Q: How can an antibody grip a patch where arginines and a glutamate lie among small nonpolar side chains? The target is a bacterial GIY-YIG domain-containing protein.

Target sequence: MKKGRKREWAVYILRCGDGSLYTGIAKDVAARVERHRRGKGAAYTRTHLPVRLVYQEPRRTRSSALIREAQIKRMSRSSKKKMICGRYAGIDKIQN

Starting antibody Fv: VH: QITLKESGPTLVKPTQTLTLTCTVSGFSLKKHSVHWIRQPPGKALEWLGVIYIGGKTDYNAAFMSRLTITKDNSKNQVVLTMNNMDPVDTATYYCARENLVYYNFKYWGQGTLVTVSS VL: DIQMTQSPSSLSASVGDRVTITCKASQDIIEFLAWYQQKPGKAPKLLIYDAKRLQTGVPDRFSGSGYGTDFTFTISSLQPEDIATYFCQQGKKLPRTFGQGTKLEIK

Computed backbone of the complex, before any changes:
Amino acid sequence: MKKGRKREWAVYILRCGDGSLYTGIAKDVAARVERHRRGKGAAYTRTHLPVRLVYQEPRRTRSSALIREAQIKRMSRSSKKKMICGRYAGIDKIQN
Amino acid sequence: QITLKESGPTLVKPTQTLTLTCTVSGFSLKKHSVHWIRQPPGKALEWLGVIYIGGKTDYNAAFMSRLTITKDNSKNQVVLTMNNMDPVDTATYYCARENLVYYNFKYWGQGTLVTVSS
Amino acid sequence: DIQMTQSPSSLSASVGDRVTITCKASQDIIEFLAWYQQKPGKAPKLLIYDAKRLQTGVPDRFSGSGYGTDFTFTISSLQPEDIATYFCQQGKKLPRTFGQGTKLEIK
């Protein structure tokens, strides 16, 4: 049966206080973003608060999420911005 | 049809403990944080605290010693407990859901007026 | 804590007038500024977020501008239903803090 759908992985992008973009992966993006907001997420985001979620993309496995994360990290800033604007759907689903 | 609704006593005597319940509908407490905010009559809103998805809390330092926020995800309830009430704590108490991106409050309960007097 | 200072504290204007309210933050809040409308006995209603973005369903006579510490809220042509108290809120840091409000009345 369909056990484990709730635990699917995702790649996400945060916009930091200085305008920089941070890419990460998580099973529960909303919970992970809350850890970042509290300064408990990562060294980079802790020193560049506040953060906001601007993109998420579901992935079936951790390996697939890691591969996608790496692809996104290699993208230029302008390509990331276009991707965020053109495919953005995640925030309304989280905030639904 | 996201909704939040505050319930509890409307009159409390000084020194007593206030307990308010926020019942939510249309969203999961496993996916959204809930905040408590109050408004004394004729005055500015005051943020009291937040309970996060994972159950951690942050409190306004001004109230931290008397304030506890808990939740029960299965009952869709967030509970505010505030000890040692005083007449200056007379206010309308709101629960609200914060937007994860913009850090504002789109969804509010209707509020409940709590009067603290002898 | 980040202090939010609004002016004026009250304002009386005629239907059709342009109304301007300002909000100053004691620290840089970038664009993490929201504007709310509150009518007596009601919960606040979000009008503007990110300093200048109009919430869905809010009439376009409402607008906001600003960045950093100085923010402005404008009603381009006041309507009778706009009688309310308006206030700002910063979202950059905890605790979230609110302006003291501007009570808007119609002459």
């Amino acid at each position: 049966m369909k056990k484990g759908r709730k635990r699917e992985w995702a790649v996400y992008i945060l916009r930091c206080g200085d305008g920089s973009l941070y890419t990460g992966i998580a099973k529960d993006v909303a919970a992970r973003v809350e850890r970042h907001r509290r300064g408990k997420g990562a060294a980079y985001t802790r020193t560049h608060l506040p953060v906001r979620l601007v993109y998420q993309e579901p992935r079936r496995t951790r390996s697939s999420a890691l591969i996608r994360e790496a692809q996104i990290k290699r993208m230029s800033r302008s390509s990331k911005k276009k991707m965020i604007c053109g495919r953005y759907a995640g925030i309304d689903k989280i905030q639904n | 049809q996201i909704t939040l609704k505050e319930s509890g006593p409307t009159l409390v005597k000084p020194t007593q403990t206030l307990t308010l319940t926020c019942t939510v509908s249309g969203f999961s407490l496993k996916k959204h944080s809930v905040h408590w905010i109050r408004q004394p009559p004729g005055k500015a809103l005051e943020w009291l605290g937040v309970i996060y998805i994972g159950g951690k809390t942050d409190y306004n330092a001004a109230f931290m010693s008397r304030l506890t926020i808990t939740k029960d995800n299965s009952k869709n309830q967030v509970v505010l407990t505030m000890n040692n009430m005083d007449p200056v704590d007379t206010a309308t108490y709101y629960c609200a859901r914060e937007n994860l991106v913009y850090y504002n409050f789109k969804y509010w309960g209707q509020g409940t007026l709590v009067t603290v007097s002898s | 804590d980040i202090q939010m200072t609004q002016s004026p504290s009250s304002l009386s204007a005629s239907v059709g007038d342009r109304v301007t309210i300002t909000c100053k933050a004691s620290q840089d809040i970038i664009e993490f500024l929201a504007w709310y409308q509150q009518k007596p006995g009601k919960a606040p209603k979000l009008l503007i977020y990110d300093a200048k973005r109009l919430q869905t369903g809010v009439p376009d006579r409402f607008s906001g501008s600003g960045y950093g510490t100085d923010f402005t809220f404008t009603i381009s042509s006041l309507q009778p239903e706009d009688i309310a108290t308006y206030f700002c809120q910063q979202g950059k840091k905890l605790p979230r803090t609110f302006g003291q409000g501007t009570k808007l009345e119609i002459k």

A: It has to cover the nonpolar surface while compensating polar groups for the water they lose. All structures and binding changes here are computed, not measured. H: and L: mark the antibody's heavy and light chains, target residues have no prefix, and numbering is sequential along each chain. Each variant is built on and compared with the reference, the best design so far.

Q: Would H:K56R help or hurt the interaction?

A: It is predicted to hurt badly. In CDR-H2, H:Lys56 rests against Arg38, and with the swap no reliable binding pose emerges. A bulkier cation may be harder to accommodate beside that positive charge.

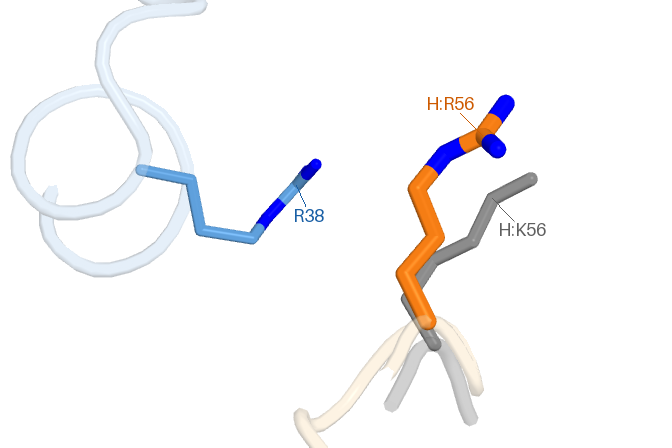
H:K56R beside Arg38, with the old side chain gray, the new one orange and the target blue. Here and below, any dashes link polar atoms that lie close in one sampled model; a bond that most other predictions lack is treated as absent in the text.

Q: True or false: the H:V101S variant binds less tightly than the reference.

A: False; it is predicted to bind more tightly and becomes the reference. In CDR-H3, H:Val101 lies against Arg52 and Ile91, whereas serine hydrogen-bonds to Gln95 and the Leu53 backbone. The H:Leu100 backbone also gains a bond to Arg37. A small hydroxyl apparently satisfies polar groups that valine cannot.

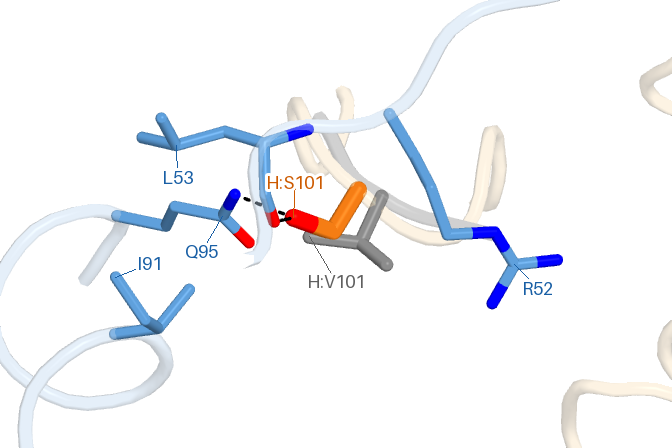
H:V101S with Arg52, Leu53, Ile91 and Gln95.

Q: Is complex formation favoured or disfavoured by H:N99G/L:D50N?

A: Strongly disfavoured in the prediction, which finds no dependable pose. H:Asn99 only grazes Arg37 and Gln95, but L:Asp50 in CDR-L2 forms a salt bridge with Arg52. Asparagine removes that charge and glycine may loosen CDR-H3, so either swap could be responsible.

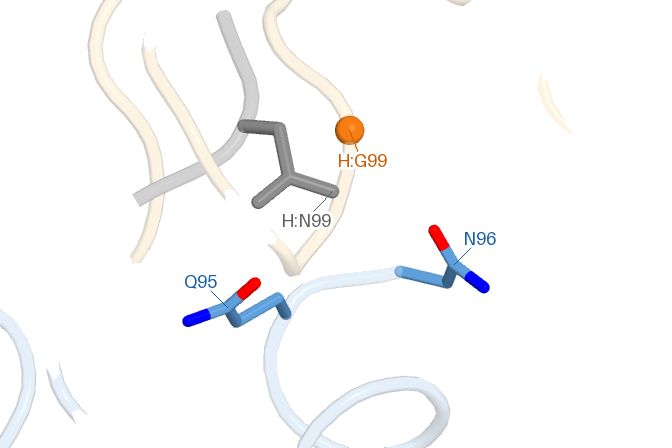
H:N99G overlaid on the earlier pose, with Gln95 and Asn96.

Q: Is H:I53L/H:S101V a favourable change for binding?

A: No, it is modelled as highly unfavourable, with no convincing pose. H:Ile53 in CDR-H2 fits against Ala30, Ala31 and Glu34 on a target helix, and leucine branches differently. Valine, meanwhile, removes the hydrogen-bonding hydroxyl of H:Ser101. Their effects cannot be separated here.

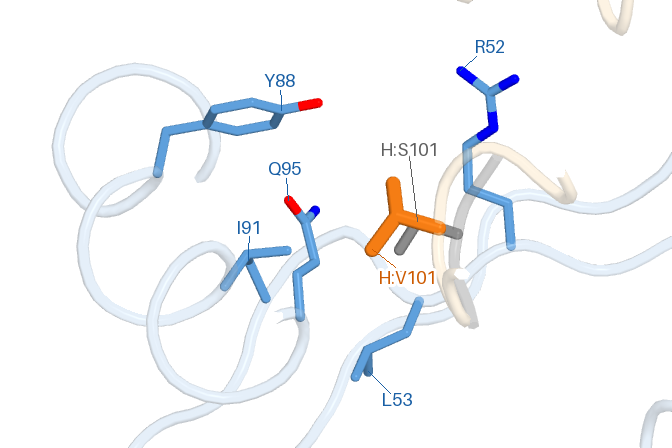
H:S101V with Arg52, Leu53, Tyr88, Ile91 and Gln95.

Q: Would you expect L:D50A to help the antibody engage?

A: No, it is expected to hinder engagement. Alanine gives up the Arg52 salt bridge and finds no lasting contact. The antibody shifts, bringing H:Tyr102 against Arg52 but losing the H:Ile53 backbone bond to Glu34. The aspartate's charge seems to help position the whole Fv.

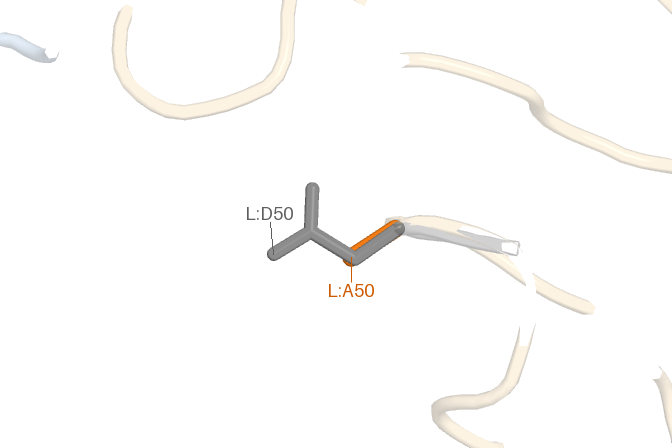
L:D50A, with the old binder overlaid on the new pose and no target residue near enough to draw.

Q: Weaker or stronger: binding with H:D58E?

A: Neither; predicted binding is about the same, so the reference stays. H:Asp58 in CDR-H2 only brushes Arg38, and the longer glutamate holds no steady contact. A bond from H:His32 to the Gln95 backbone disappears without evident cost.

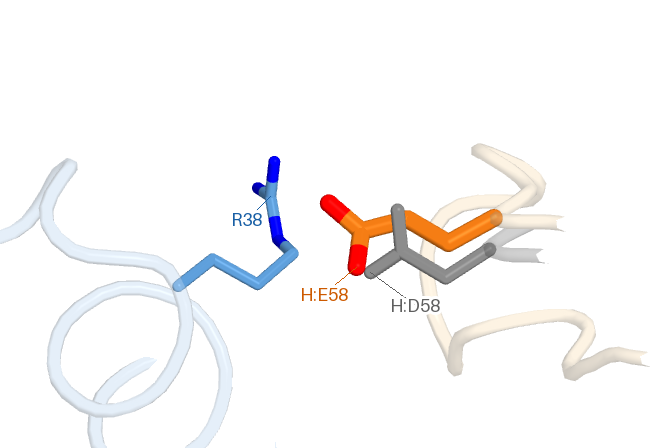
H:D58E with Arg38.

Q: Would H:Y103L/H:N104G help or hurt?

A: It helps in the prediction, and both CDR-H3 swaps join the reference. H:Tyr103 touches Arg37, Pro50 and Val51 and bonds to the Val51 backbone; leucine instead sits against Pro50 and Arg52. Position H:104 has no stable contact before or after. Nearby, the H:Asn99 backbone gains a bond to Arg37, and H:Leu100 pairs backbone to backbone with Leu53. Smaller residues may let the loop settle better, though neither swap can take the credit alone.

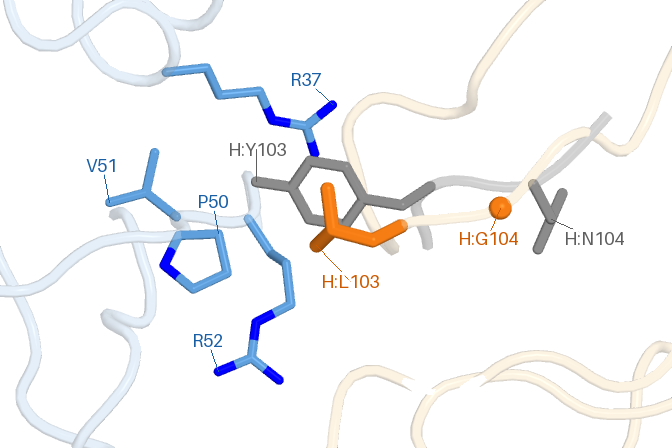
H:Y103L/H:N104G with Arg37, Pro50, Val51 and Arg52.

Q: True or false: the H:S33N variant binds less tightly than the reference.

A: True; predicted binding is far weaker, and its placement is uncertain. In this reference, H:Ser33 of CDR-H1 just reaches Glu34. Asparagine may be too large there, though so light a contact does not explain the size of the loss.

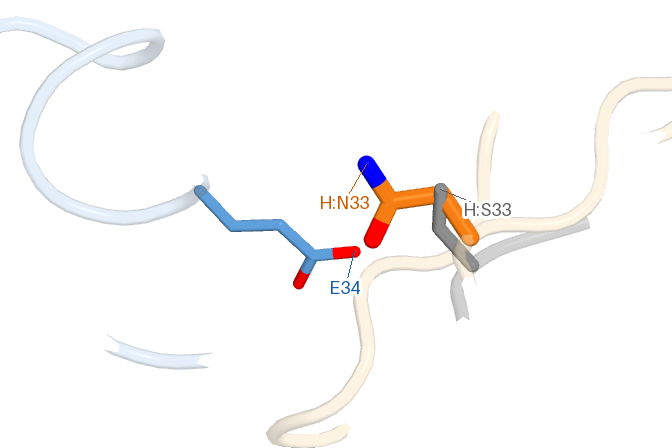
H:S33N overlaid on the earlier pose, with Glu34.

Q: Does H:I53R favour or disfavour complex formation?

A: It is predicted to disfavour it heavily, leaving no credible pose. Isoleucine covers Ala30 and Ala31 while its backbone bonds to Glu34. A long, charged arginine probably suits that small nonpolar patch poorly, despite the nearby glutamate.

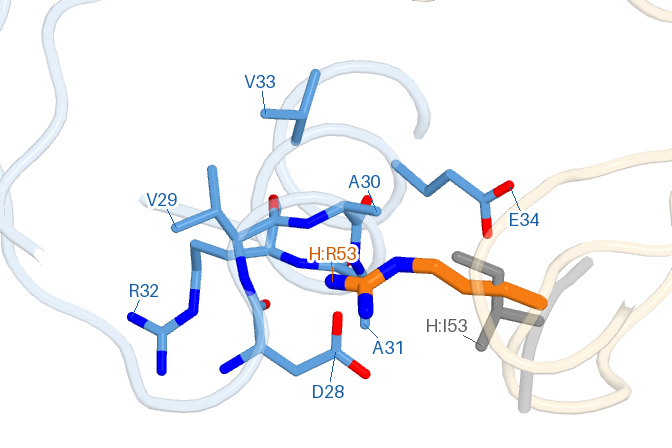
H:I53R overlaid on the earlier pose, with target residues Asp28 through Glu34.

Q: Could you say whether H:S101V/L:I30M is favourable for binding?

A: It is computed to be very unfavourable, with no settled pose. Valine cannot supply the serine hydroxyl's bond to the Leu53 backbone, which fits the earlier comparison of these residues. Methionine may also disturb the contact between L:Ile30 in CDR-L1 and Gly17, but its share is unknown.

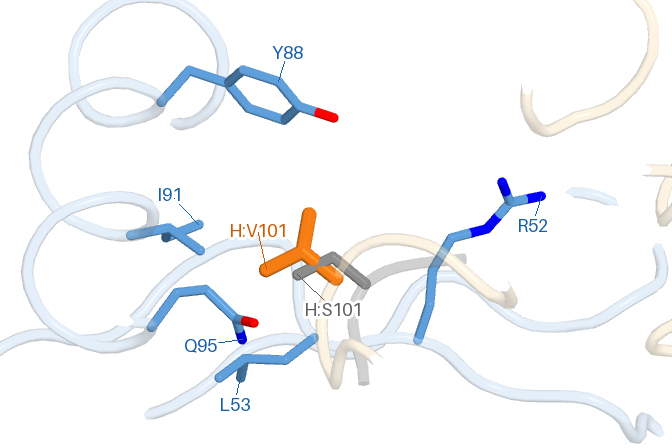
H:S101V amid Arg52, Leu53, Tyr88, Ile91 and Gln95.

Q: Would you expect H:S101I/L:K52H to aid engagement?

A: No, it is expected to hinder it severely, and no trustworthy complex emerges. L:Lys52 in CDR-L2 has no regular target partner, while isoleucine puts nonpolar bulk where H:Ser101 bonds to Leu53. That makes the heavy-chain swap the likelier cause, although it is not isolated.

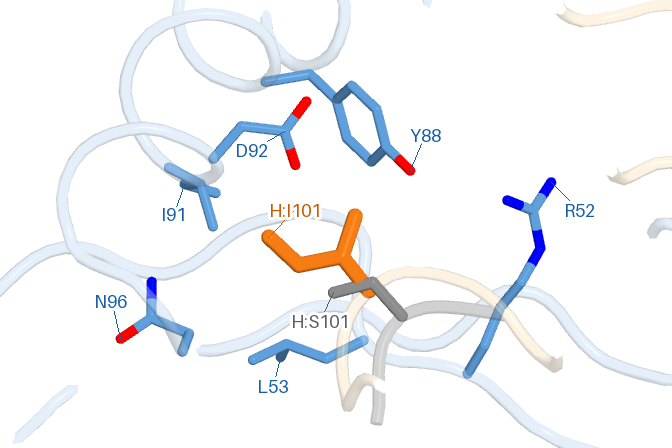
H:S101I with Arg52, Leu53, Tyr88, Ile91, Asp92 and Asn96.

Q: Weaker or stronger: binding with H:E98W?

A: Much weaker by prediction, without a well-defined pose. H:Glu98 in CDR-H3 forms a salt bridge with Arg37. Tryptophan removes the countercharge and adds a large ring, either of which could disrupt the fit.

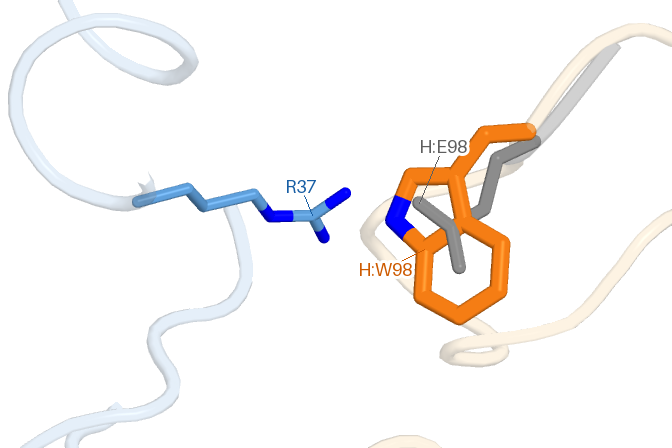
H:E98W overlaid on the earlier pose, with Arg37.

Q: Would H:H32R help or hurt the interaction?

A: It is predicted to help, and this variant becomes the reference. H:His32 in CDR-H1 has no persistent contact at this stage, whereas arginine hydrogen-bonds to the Gln95 backbone. H:Arg97 and H:Ser101 also gain bonds to Asn96. The longer side chain plausibly helps secure the target's C-terminal tail.

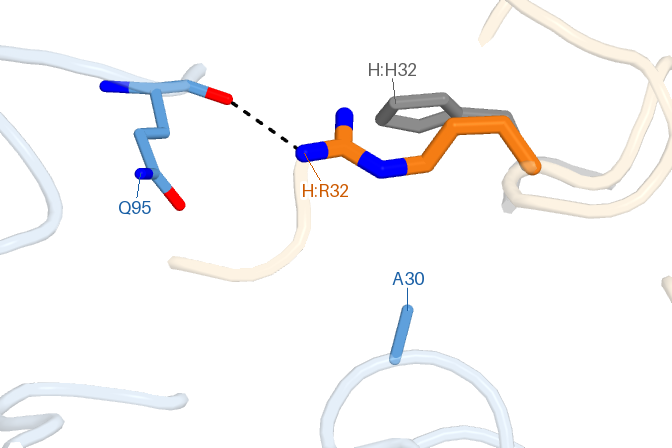
H:H32R with Ala30 and Gln95.

Q: True or false: the H:I53L/L:R53K variant binds less tightly than the reference.

A: True, as modelled. H:Leu53 still touches Ala31 and Glu34 but loses Ala30 and the backbone bond to Glu34. Neither arginine nor lysine at L:53 engages the target steadily, and a salt bridge gained between L:Glu31 and Arg15 does not compensate. The contacts point to leucine's shape, without proving it responsible.

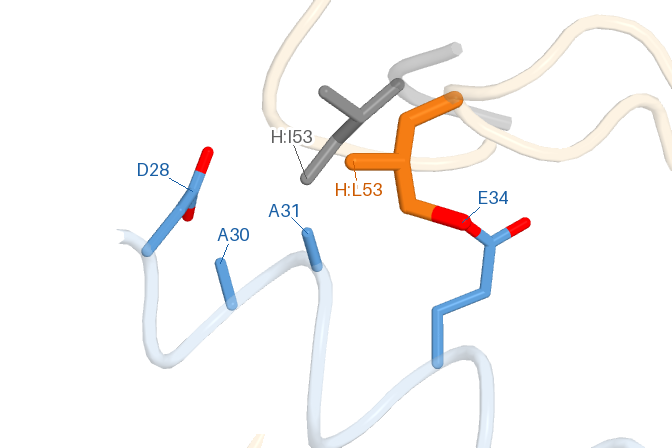
H:I53L with Asp28, Ala30, Ala31 and Glu34.

Q: Is complex formation favoured or disfavoured by H:S33V?

A: Disfavoured, according to the prediction. In the current reference, H:Ser33 hydrogen-bonds to Glu34 through both side chain and backbone. Valine merely leans on that glutamate, and H:Ile53 loses contact with Ala30. The carboxylate appears to prefer a small hydrogen-bond donor.

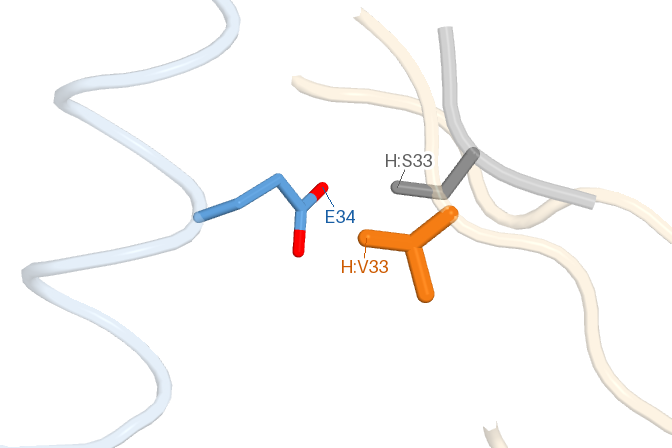
H:S33V with Glu34.

Q: Which design comes out best overall?

A: The one carrying H:H32R/H:V101S/H:Y103L/H:N104G, with the light chain unchanged. It is predicted to bind far better than the start, although confidence in its interface is only moderate.

Its sequence: VH: QITLKESGPTLVKPTQTLTLTCTVSGFSLKKRSVHWIRQPPGKALEWLGVIYIGGKTDYNAAFMSRLTITKDNSKNQVVLTMNNMDPVDTATYYCARENLSYLGFKYWGQGTLVTVSS VL: DIQMTQSPSSLSASVGDRVTITCKASQDIIEFLAWYQQKPGKAPKLLIYDAKRLQTGVPDRFSGSGYGTDFTFTISSLQPEDIATYFCQQGKKLPRTFGQGTKLEIK

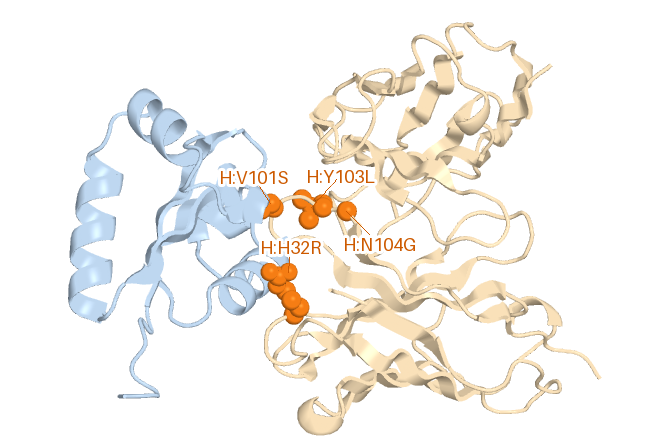
The whole final complex, with the target pale blue, the binder pale orange and side chains that differ from the start as orange spheres.

Q: What does this target want from a binder?

A: The predictions favour acidic partners for two of its arginines: H:Glu98 for Arg37, and L:Asp50, alongside L:Glu31, for Arg52. They favour small hydroxyl side chains at H:33, facing Glu34, and H:101, facing the Leu53 backbone, plus a long donor at H:32 to reach Gln95.

Nonpolar contact comes from H:Ile53 and H:Leu100 on the helix around Ala30, and from H:Leu103 and L:Phe32 over Pro50 and Arg52. The evidence for leucine at H:103 comes only in combination with glycine at H:104.

The predictions argue against removing the charge at H:98 or L:50, enlarging either serine, or placing arginine at H:53 or H:56. Even conservative swaps deserve caution, since both variants with leucine in place of H:Ile53 lose predicted affinity.